# Reading an antibody interface, mutation by mutation

The target is 2-phospho-L-lactate guanylyltransferase, or possibly a single domain of that enzyme. The site is a stretch of beta strands and adjoining loops, where hydrophobic side chains sit among polar and acidic ones.

Target sequence: MQATSYTYDPETRSGQVLLDDGTPVPFDGAAFDAGGLRLLRPGQRVRIETEGEGEGRRITLITLQTF

Starting binder, an antibody Fv: VH: QVQLVQSGAEVKKPGASVKVSCKASGYLSDLTHIHWVRQAPGQGLEWMGRIFLLKGIAKYAPRLQDRVTMTRDTSTSTVYMELSSLRSEDTAVYYCARLELGPGSTDDVWGQGTTVTVSS VL: DVVMTQSPLSLPVTLGQPASISCKSSQSVEQSSYFTYLNWFQQRPGQSPRRLIYKVSKRASGVPDRFSGSGSGTDFTLKISRVEAEDVGVYYCMQDRYVPLTFGQGTRLEIK

In silico complex, binder last:
């Protein structure tokens, strides 16, 4: 699914994205590393893979939105 | 430096509606939310909802969702909170706030508060 | 809704002495080892609230180091190592993991 990057901490490689409704969802370093990214900037469109539903949703992979 | 400046105090009768404005002075990224939090006299803080500025999509506390509407006007950098079917229990100070610690900031920003008094 | 329960609700303290405030959540507000959605706010008399602590233990900008936060799971603590006169006010814990965002009842800190 798609989202917009919001925060990114380069020390932990963790941060948050915003879903299109504005819901913040965190990602950790494992999810970041799985996407093969070097860094994220606020406002970048990203593709995320998730587990779970609703507010229990967890990001397992985050990468830049390709085309 | 962003400031949130709210509209002035209001006195309303039960059953009426109130609409409180919250204007950002200075730069405020639309990749954020404005939250509304109220505080009845001598009481604690109650979260009412938030509006995502980029999309104008709001989420409300379930207890209030039938009576509250949050909107934004991007041309004036202003958000609004409207509360309908007012009751005496709605007498409170209403705050708008940016609570997310987003890019370039580790600080929250709060408006000065708007006193709404509901009395017959 | 996640219920945030503070204790004590009233906390008289002698200047220069430590203060400790407990906050318990009705369910975990952790999502990972890096993301625990527990915050502390201060409201001085006649003022808007301001954040003191986020992510359990991180101080917001300009917050003195005499304020510290700790805890995990559902049990969290705010400590003031040496209370000063400007610390008078009401302290709230708040969780922002789940909608609706919820605050504790508040702890009124007073100088006795």
């Amino acid at each position: 699914m798609q989202a917009t990057s919001y925060t990114y901490d380069p020390e932990t490689r963790s941060g948050q994205v915003l879903l299109d409704d504005g819901t913040p969802v965190p990602f950790d370093g494992a999810a970041f590393d799985a996407g093969g990214l070097r860094l994220l900037r606020p406002g970048q469109r990203v593709r995320i893979e998730t587990e779970g539903e609703g507010e229990g949703r967890r990001i397992t992979l985050i990468t830049l939105q390709t085309f | 430096q962003v400031q949130l400046v709210q509209s002035g105090a209001e006195v309303k009768k039960p059953g009426a509606s109130v609409k409180v404005s919250c204007k950002a002075s200075g730069y405020l990224s639309d990749l954020t939310h404005i939250h509304w939090v109220r505080q009845a006299p001598g009481q604690g803080l109650e979260w009412m909802g938030r509006i995502f500025l980029l999309k104008g999509i709001a989420k409300y506390a379930p207890r209030l969702q039938d009576r509250v509407t949050m909107t934004r006007d991007t041309s004036t950098s202003t958000v609004y909170m409207e509360l309908s079917s007012l009751r005496s229990e709605d007498t409170a100070v209403y705050y708008c706030a940016r609570l997310e610690l987003g890019p370039g900031s580790t600080d929250d920003v709060w408006g000065q508060g708007t006193t709404v008094t509901v009395s017959s | 809704d996640v219920v945030m329960t503070q204790s004590p609700l009233s906390l008289p303290v002698t200047l220069g002495q430590p203060a400790s405030i407990s906050c318990k959540s009705s369910q975990s507000v952790e999502q990972s080892s890096y993301f625990t959605y527990l915050n502390w706010f201060q409201q001085r008399p006649g003022q808007s609230p301001r954040r003191l602590i986020y992510k359990v233990s991180k101080r917001a900008s300009g917050v003195p180091d005499r304020f510290s936060g700790s805890g995990s799971g559902t049990d969290f603590t705010l400590k003031i190592s040496r209370v000063e006169a400007e610390d008078v006010g009401v302290y709230y814990c708040m969780q922002d993991r789940y909608v609706p965002l919820t605050f504790g009842q508040g702890t009124r800190l007073e100088i006795k």

All structures and binding outcomes here are computed predictions, not measurements. Residues are numbered sequentially along each chain, without an antibody numbering scheme. Each design is built from, and compared with, the best so far: the incumbent.

## Design 1: Heavy-chain 52 and light-chain 31

Predicted affinity after mutating heavy-chain Phe52 to Gln and light-chain Gln31 to Trp turns out lower. Originally, the phenylalanine in CDR-H2 rests against target Leu18, Asp21 and Gly22, while the glutamine in CDR-L1 meets target Pro26 and hydrogen-bonds to the Arg57 backbone. The variant cannot be placed reliably, and neither mutation can be blamed alone.

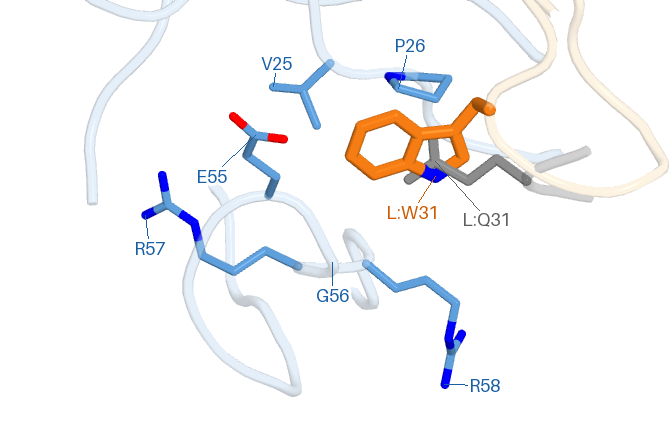
Light-chain Gln31 to Trp near target Pro26 and Arg57, with the old side chain gray, the new one orange and target residues blue. Here and below, any dashes link polar atoms that lie close in one sampled model; a bond that most other predictions lack is treated as absent in the text.

## Design 2: Light-chain 31

For light-chain Gln31 to Phe, the computed result is tighter binding. The ring gives up the backbone hydrogen bond but lies along target Pro26, Phe27 and Asp28. This broader packing seems to outweigh losses elsewhere, including the salt bridge from heavy-chain Lys59 to target Asp21. This design becomes the incumbent.

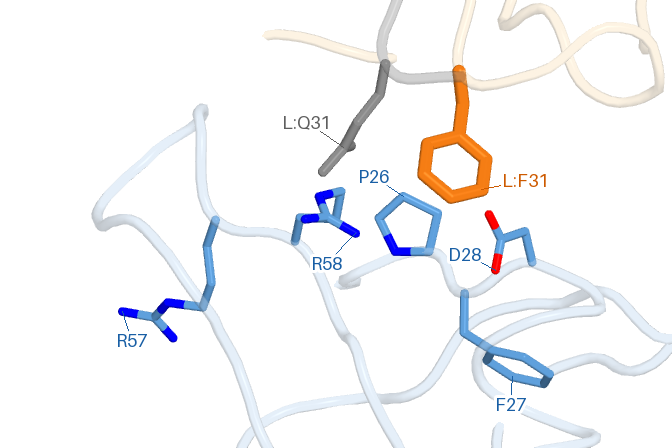
Light-chain Gln31 to Phe beside target Pro26, Phe27, Asp28 and Arg57.

## Design 3: Heavy-chain 52

Relative to the incumbent, heavy-chain Phe52 to Leu makes the predicted interaction weaker. Leucine still reaches target Leu18 but loses Asp21 and Gly22. Hydrophobicity alone appears insufficient: a flat ring probably covers this turn of the target better than a branched chain.

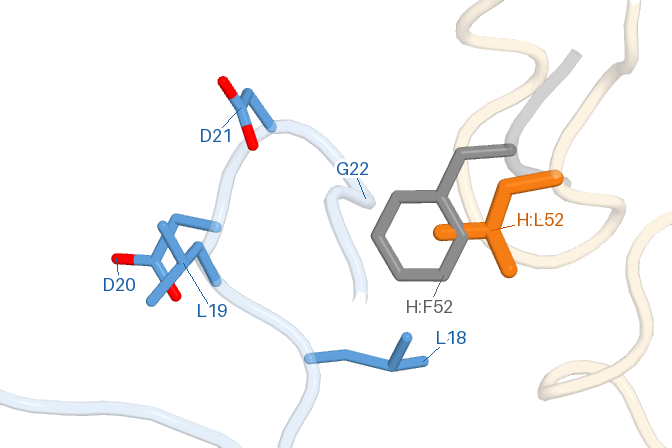
Heavy-chain Phe52 to Leu beside target Leu18 through Gly22.

## Design 4: Heavy-chain 101 and light-chain 98

The mutations are heavy-chain Leu101 to Tyr and light-chain Tyr98 to Lys, and the modelled hold is about the same. In CDR-H3, tyrosine only grazes target Thr7, as leucine does, and also brushes Gln16. In CDR-L3, lysine takes over the contact with target Glu55, though no salt bridge appears despite the opposite charges. Neither mutation is kept.

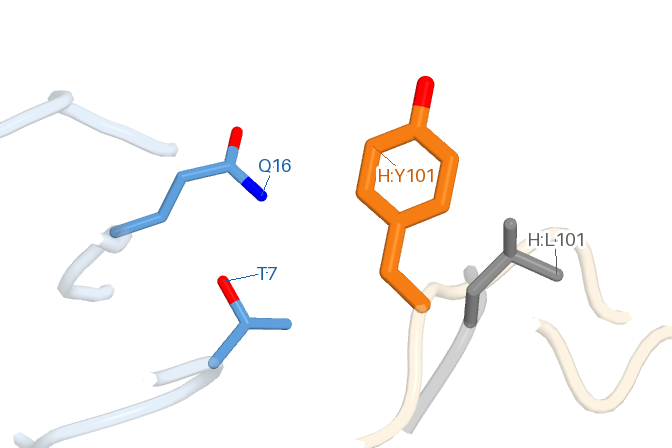
Heavy-chain Leu101 to Tyr near target Thr7 and Gln16.

## Design 5: Heavy-chain 31

Heavy-chain Leu31 to Tyr is predicted to underperform the incumbent. This CDR-H1 leucine touches target Thr4 and Leu18, whereas tyrosine retains only Thr4. The larger, more rigid side chain may be unable to settle against the target's leucine.

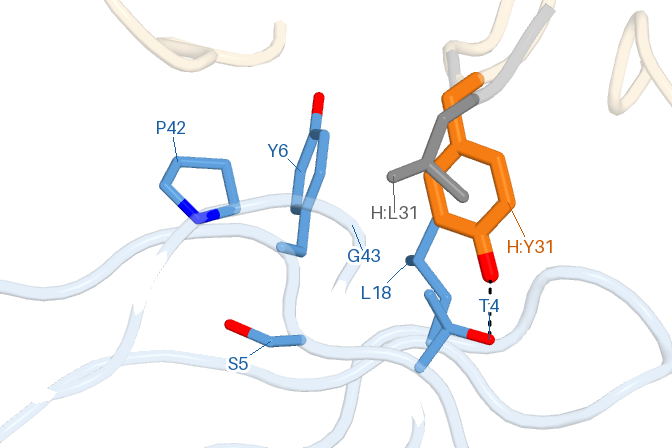
Heavy-chain Leu31 to Tyr among target Thr4, Tyr6, Leu18 and Pro42.

## Design 6: Heavy-chain 33

Predicted affinity following heavy-chain His33 to Tyr comes out far lower. The CDR-H1 histidine sits against target Gly22 and hydrogen-bonds to its backbone. Tyrosine is plausibly too long for that close approach, although the variant has no dependable bound structure to check.

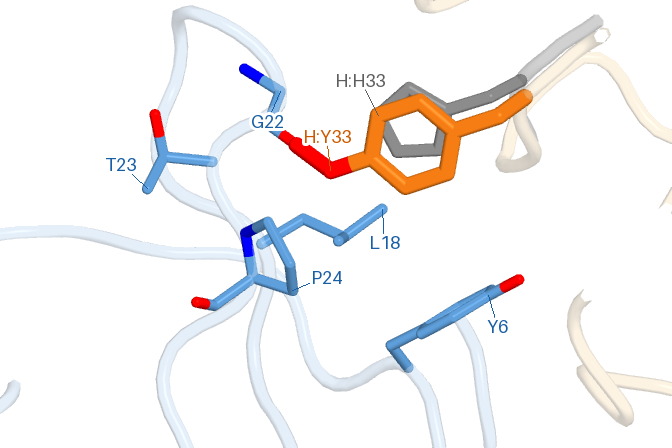
Heavy-chain His33 to Tyr near target Leu18, Gly22 and Pro24.

## Design 7: Light-chain 31

The computation for light-chain Phe31 to Met gives weaker binding. Methionine keeps target Pro26 and reaches Arg58, but leaves Phe27 and Asp28. A flexible chain seems a poor substitute for the ring's broad face along this stretch.

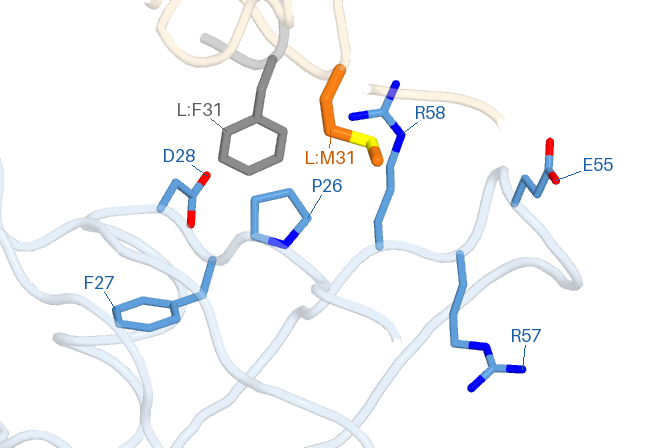
Light-chain Phe31 to Met beside target Pro26, Phe27, Asp28 and Arg58.

## Design 8: Heavy-chain 52

Compared with the incumbent, heavy-chain Phe52 to Thr makes the modelled interaction far weaker. The variant's placement is uncertain, but a short, partly polar side chain is unlikely to span target Leu18, Asp21 and Gly22 as the ring does.

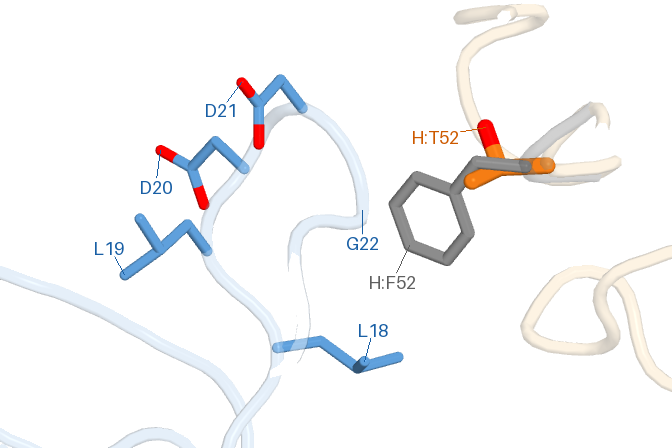
Heavy-chain Phe52 to Thr, laid onto the earlier design's pose, near target Leu18 through Gly22.

## Design 9: Light-chain 37

Change light-chain Tyr37 to Ala, and the predicted hold loosens. The CDR-L1 tyrosine leans on target Pro26, while alanine makes no lasting contact. Light-chain Phe31 also loses target Phe27 and Asp28, suggesting that the tyrosine helps position its neighbour.

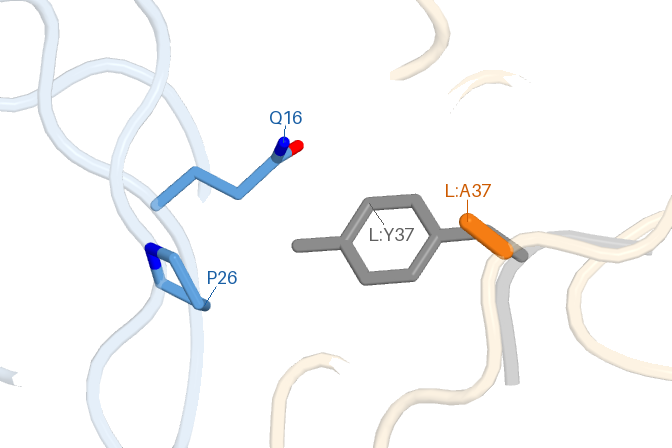
Light-chain Tyr37 to Ala near target Gln16 and Pro26.

## Design 10: Heavy-chain 101 and 103

Together, heavy-chain Leu101 to Tyr and Pro103 to Asn are predicted to outperform the incumbent. The tyrosine, like the leucine, only skims target Thr7. Asparagine trades proline's contact with target Pro42 for glancing ones with Tyr8, Asp9 and Pro10, and heavy-chain Glu100 gains a hydrogen bond to target Tyr6.

Such light contacts explain little, though removing proline may let CDR-H3 settle differently. Both mutations carry forward.

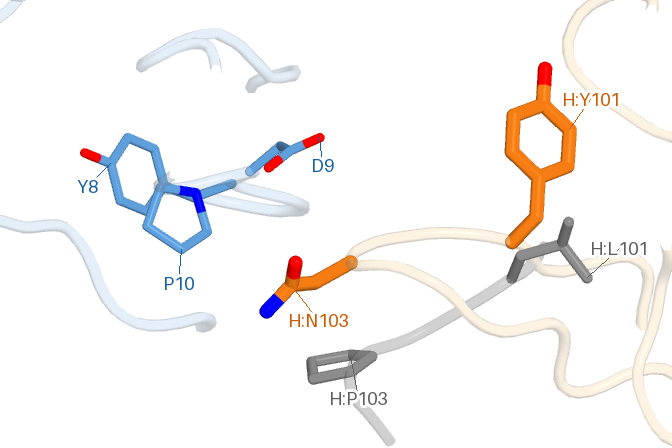
Heavy-chain Pro103 to Asn and Leu101 to Tyr near target Tyr8, Asp9 and Pro10, with the old binder laid onto the new pose.

## Design 11: Heavy-chain 50 and light-chain 31

With heavy-chain Arg50 to Lys and light-chain Phe31 to Leu, computed affinity ends up far lower. In the incumbent, the CDR-H2 arginine just brushes target Thr23 and Pro24, while the phenylalanine covers target Pro26 through Asp28. Losing the ring is a plausible cause, but the mutations are not tested separately and no trustworthy pose emerges.

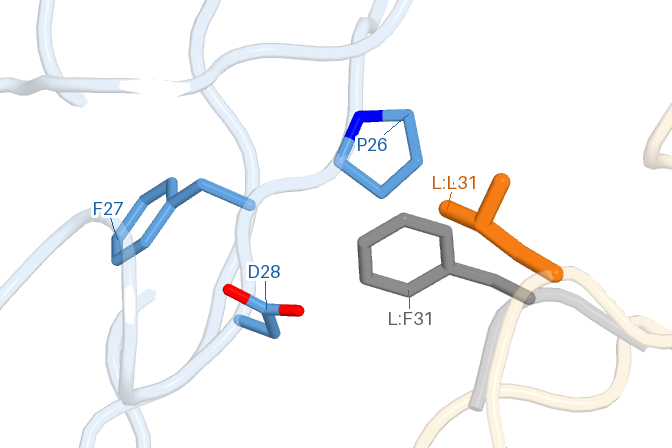
Light-chain Phe31 to Leu, laid onto the earlier design's pose, beside target Pro26, Phe27 and Asp28.

## Design 12: Heavy-chain 52

Heavy-chain Phe52 to Met is computed to give far weaker binding. Methionine keeps target Gly22 but loses Leu18 and Asp21. Like leucine, it covers only part of the ring's footprint, which again points to shape.

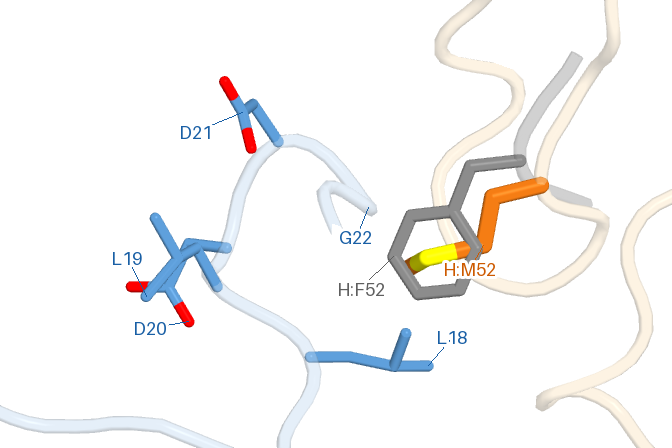
Heavy-chain Phe52 to Met beside target Leu18 through Gly22.

## Design 13: Light-chain 31 and 35

Against the incumbent, light-chain Phe31 to Tyr plus Phe35 to Tyr weakens the predicted interaction. Light-chain Tyr31 forms hydrogen bonds with target Pro26, Arg58 and Ile59 but leaves Phe27 and Asp28. Light-chain Tyr35 keeps target Gln16 and adds Gly15 and Pro26. The new bonds may not repay the lost packing and the cost of stripping water from hydroxyls, though each mutation's share is unknown.

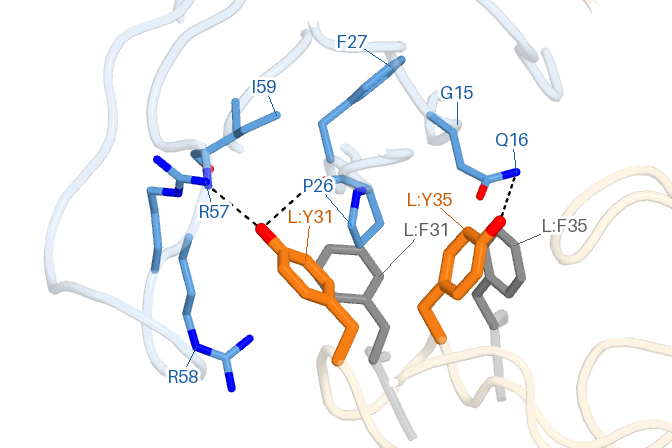
Light-chain Phe31 to Tyr and Phe35 to Tyr among target Gln16, Pro26, Arg58 and Ile59.

## Design 14: Heavy-chain 103

Here the mutation is heavy-chain Asn103 to Trp, and the expected hold is looser. Tryptophan replaces faint contacts around target Asp9 with fuller packing against Thr7, Tyr8 and Pro42. The contacts do not explain the decline; perhaps the bulk constrains the loop.

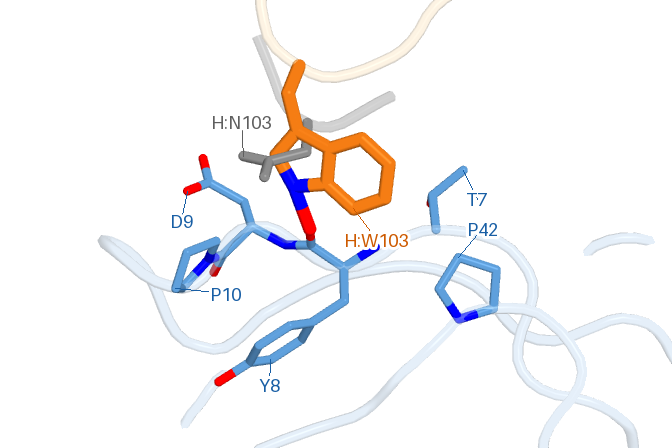
Heavy-chain Asn103 to Trp near target Thr7 through Pro10 and Pro42.

## Design 15: Heavy-chain 52

Heavy-chain Phe52 to Asn falls far behind the incumbent in the prediction. No reliable bound arrangement is found. Small, polar asparagine presumably cannot replace the ring's cover over target Leu18, Asp21 and Gly22.

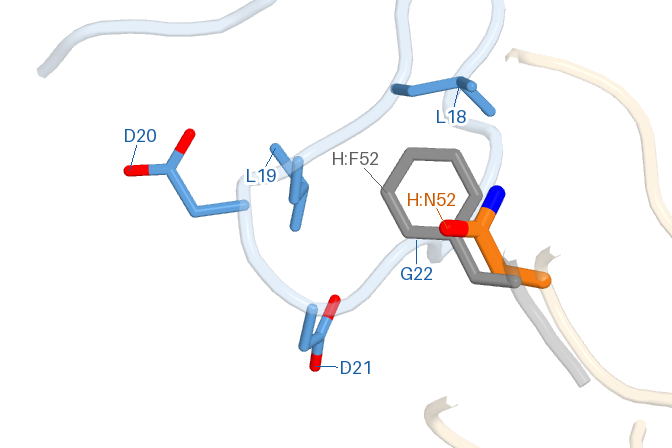
Heavy-chain Phe52 to Asn beside target Leu18 through Gly22.

## Design 16: Heavy-chain 101

Predicted affinity following heavy-chain Tyr101 to Leu turns out higher. Where tyrosine grazes target Thr7, the restored leucine nestles against target Tyr6 and Pro24, and its backbone hydrogen-bonds to Tyr6 and Gln16. Heavy-chain Asn103 now rests on target Thr7, while heavy-chain Glu100 loses its bond to target Tyr6.

Leucine lacks these contacts alongside heavy-chain Pro103, so the asparagine probably allows a different fit of the loop. The mutation is kept.

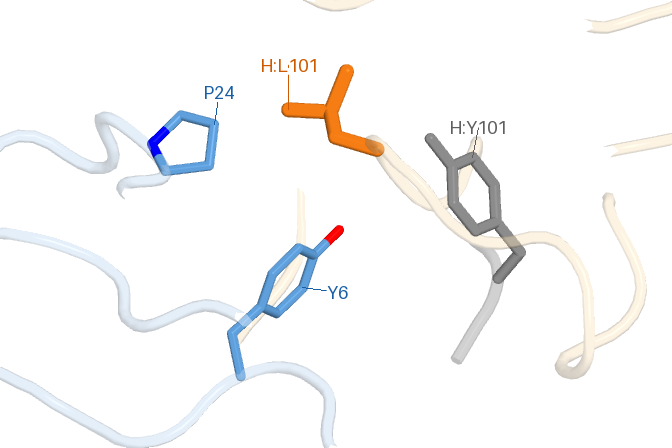
Heavy-chain Tyr101 to Leu near target Tyr6 and Pro24, with the old binder laid onto the new pose.

## What this target wants

Design 16 is the best overall, ranking far above the start with a confidently predicted interface. It differs from the start only by light-chain Gln31 to Phe and heavy-chain Pro103 to Asn.

Final sequence: VH: QVQLVQSGAEVKKPGASVKVSCKASGYLSDLTHIHWVRQAPGQGLEWMGRIFLLKGIAKYAPRLQDRVTMTRDTSTSTVYMELSSLRSEDTAVYYCARLELGNGSTDDVWGQGTTVTVSS VL: DVVMTQSPLSLPVTLGQPASISCKSSQSVEFSSYFTYLNWFQQRPGQSPRRLIYKVSKRASGVPDRFSGSGSGTDFTLKISRVEAEDVGVYYCMQDRYVPLTFGQGTRLEIK

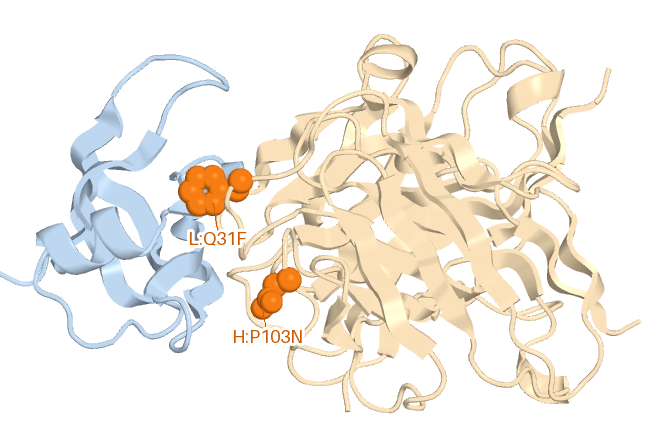
The final complex, with the target pale blue, the binder pale orange and side chains that differ from the start as orange spheres.

On the heavy chain, the predictions favor Phe52 across the target's Leu18 to Gly22 turn, His33 bonded to the target's Gly22 backbone, and Leu31 against target Thr4 and Leu18. In CDR-H3, they favor hydrophobic Leu101 paired with small, polar Asn103. On the light chain, they favor Phe31 along target Pro26 to Asp28, with Tyr37 nearby.

They discourage aliphatic or small polar replacements for heavy-chain Phe52, tyrosine at heavy-chain 31 or 33, and proline or tryptophan at heavy-chain 103. They also argue against removing the rings at light-chain 31 or 37, or adding hydroxyls to light-chain 31 and 35 together. At this site, a side chain's fit appears to matter more than extra contacts.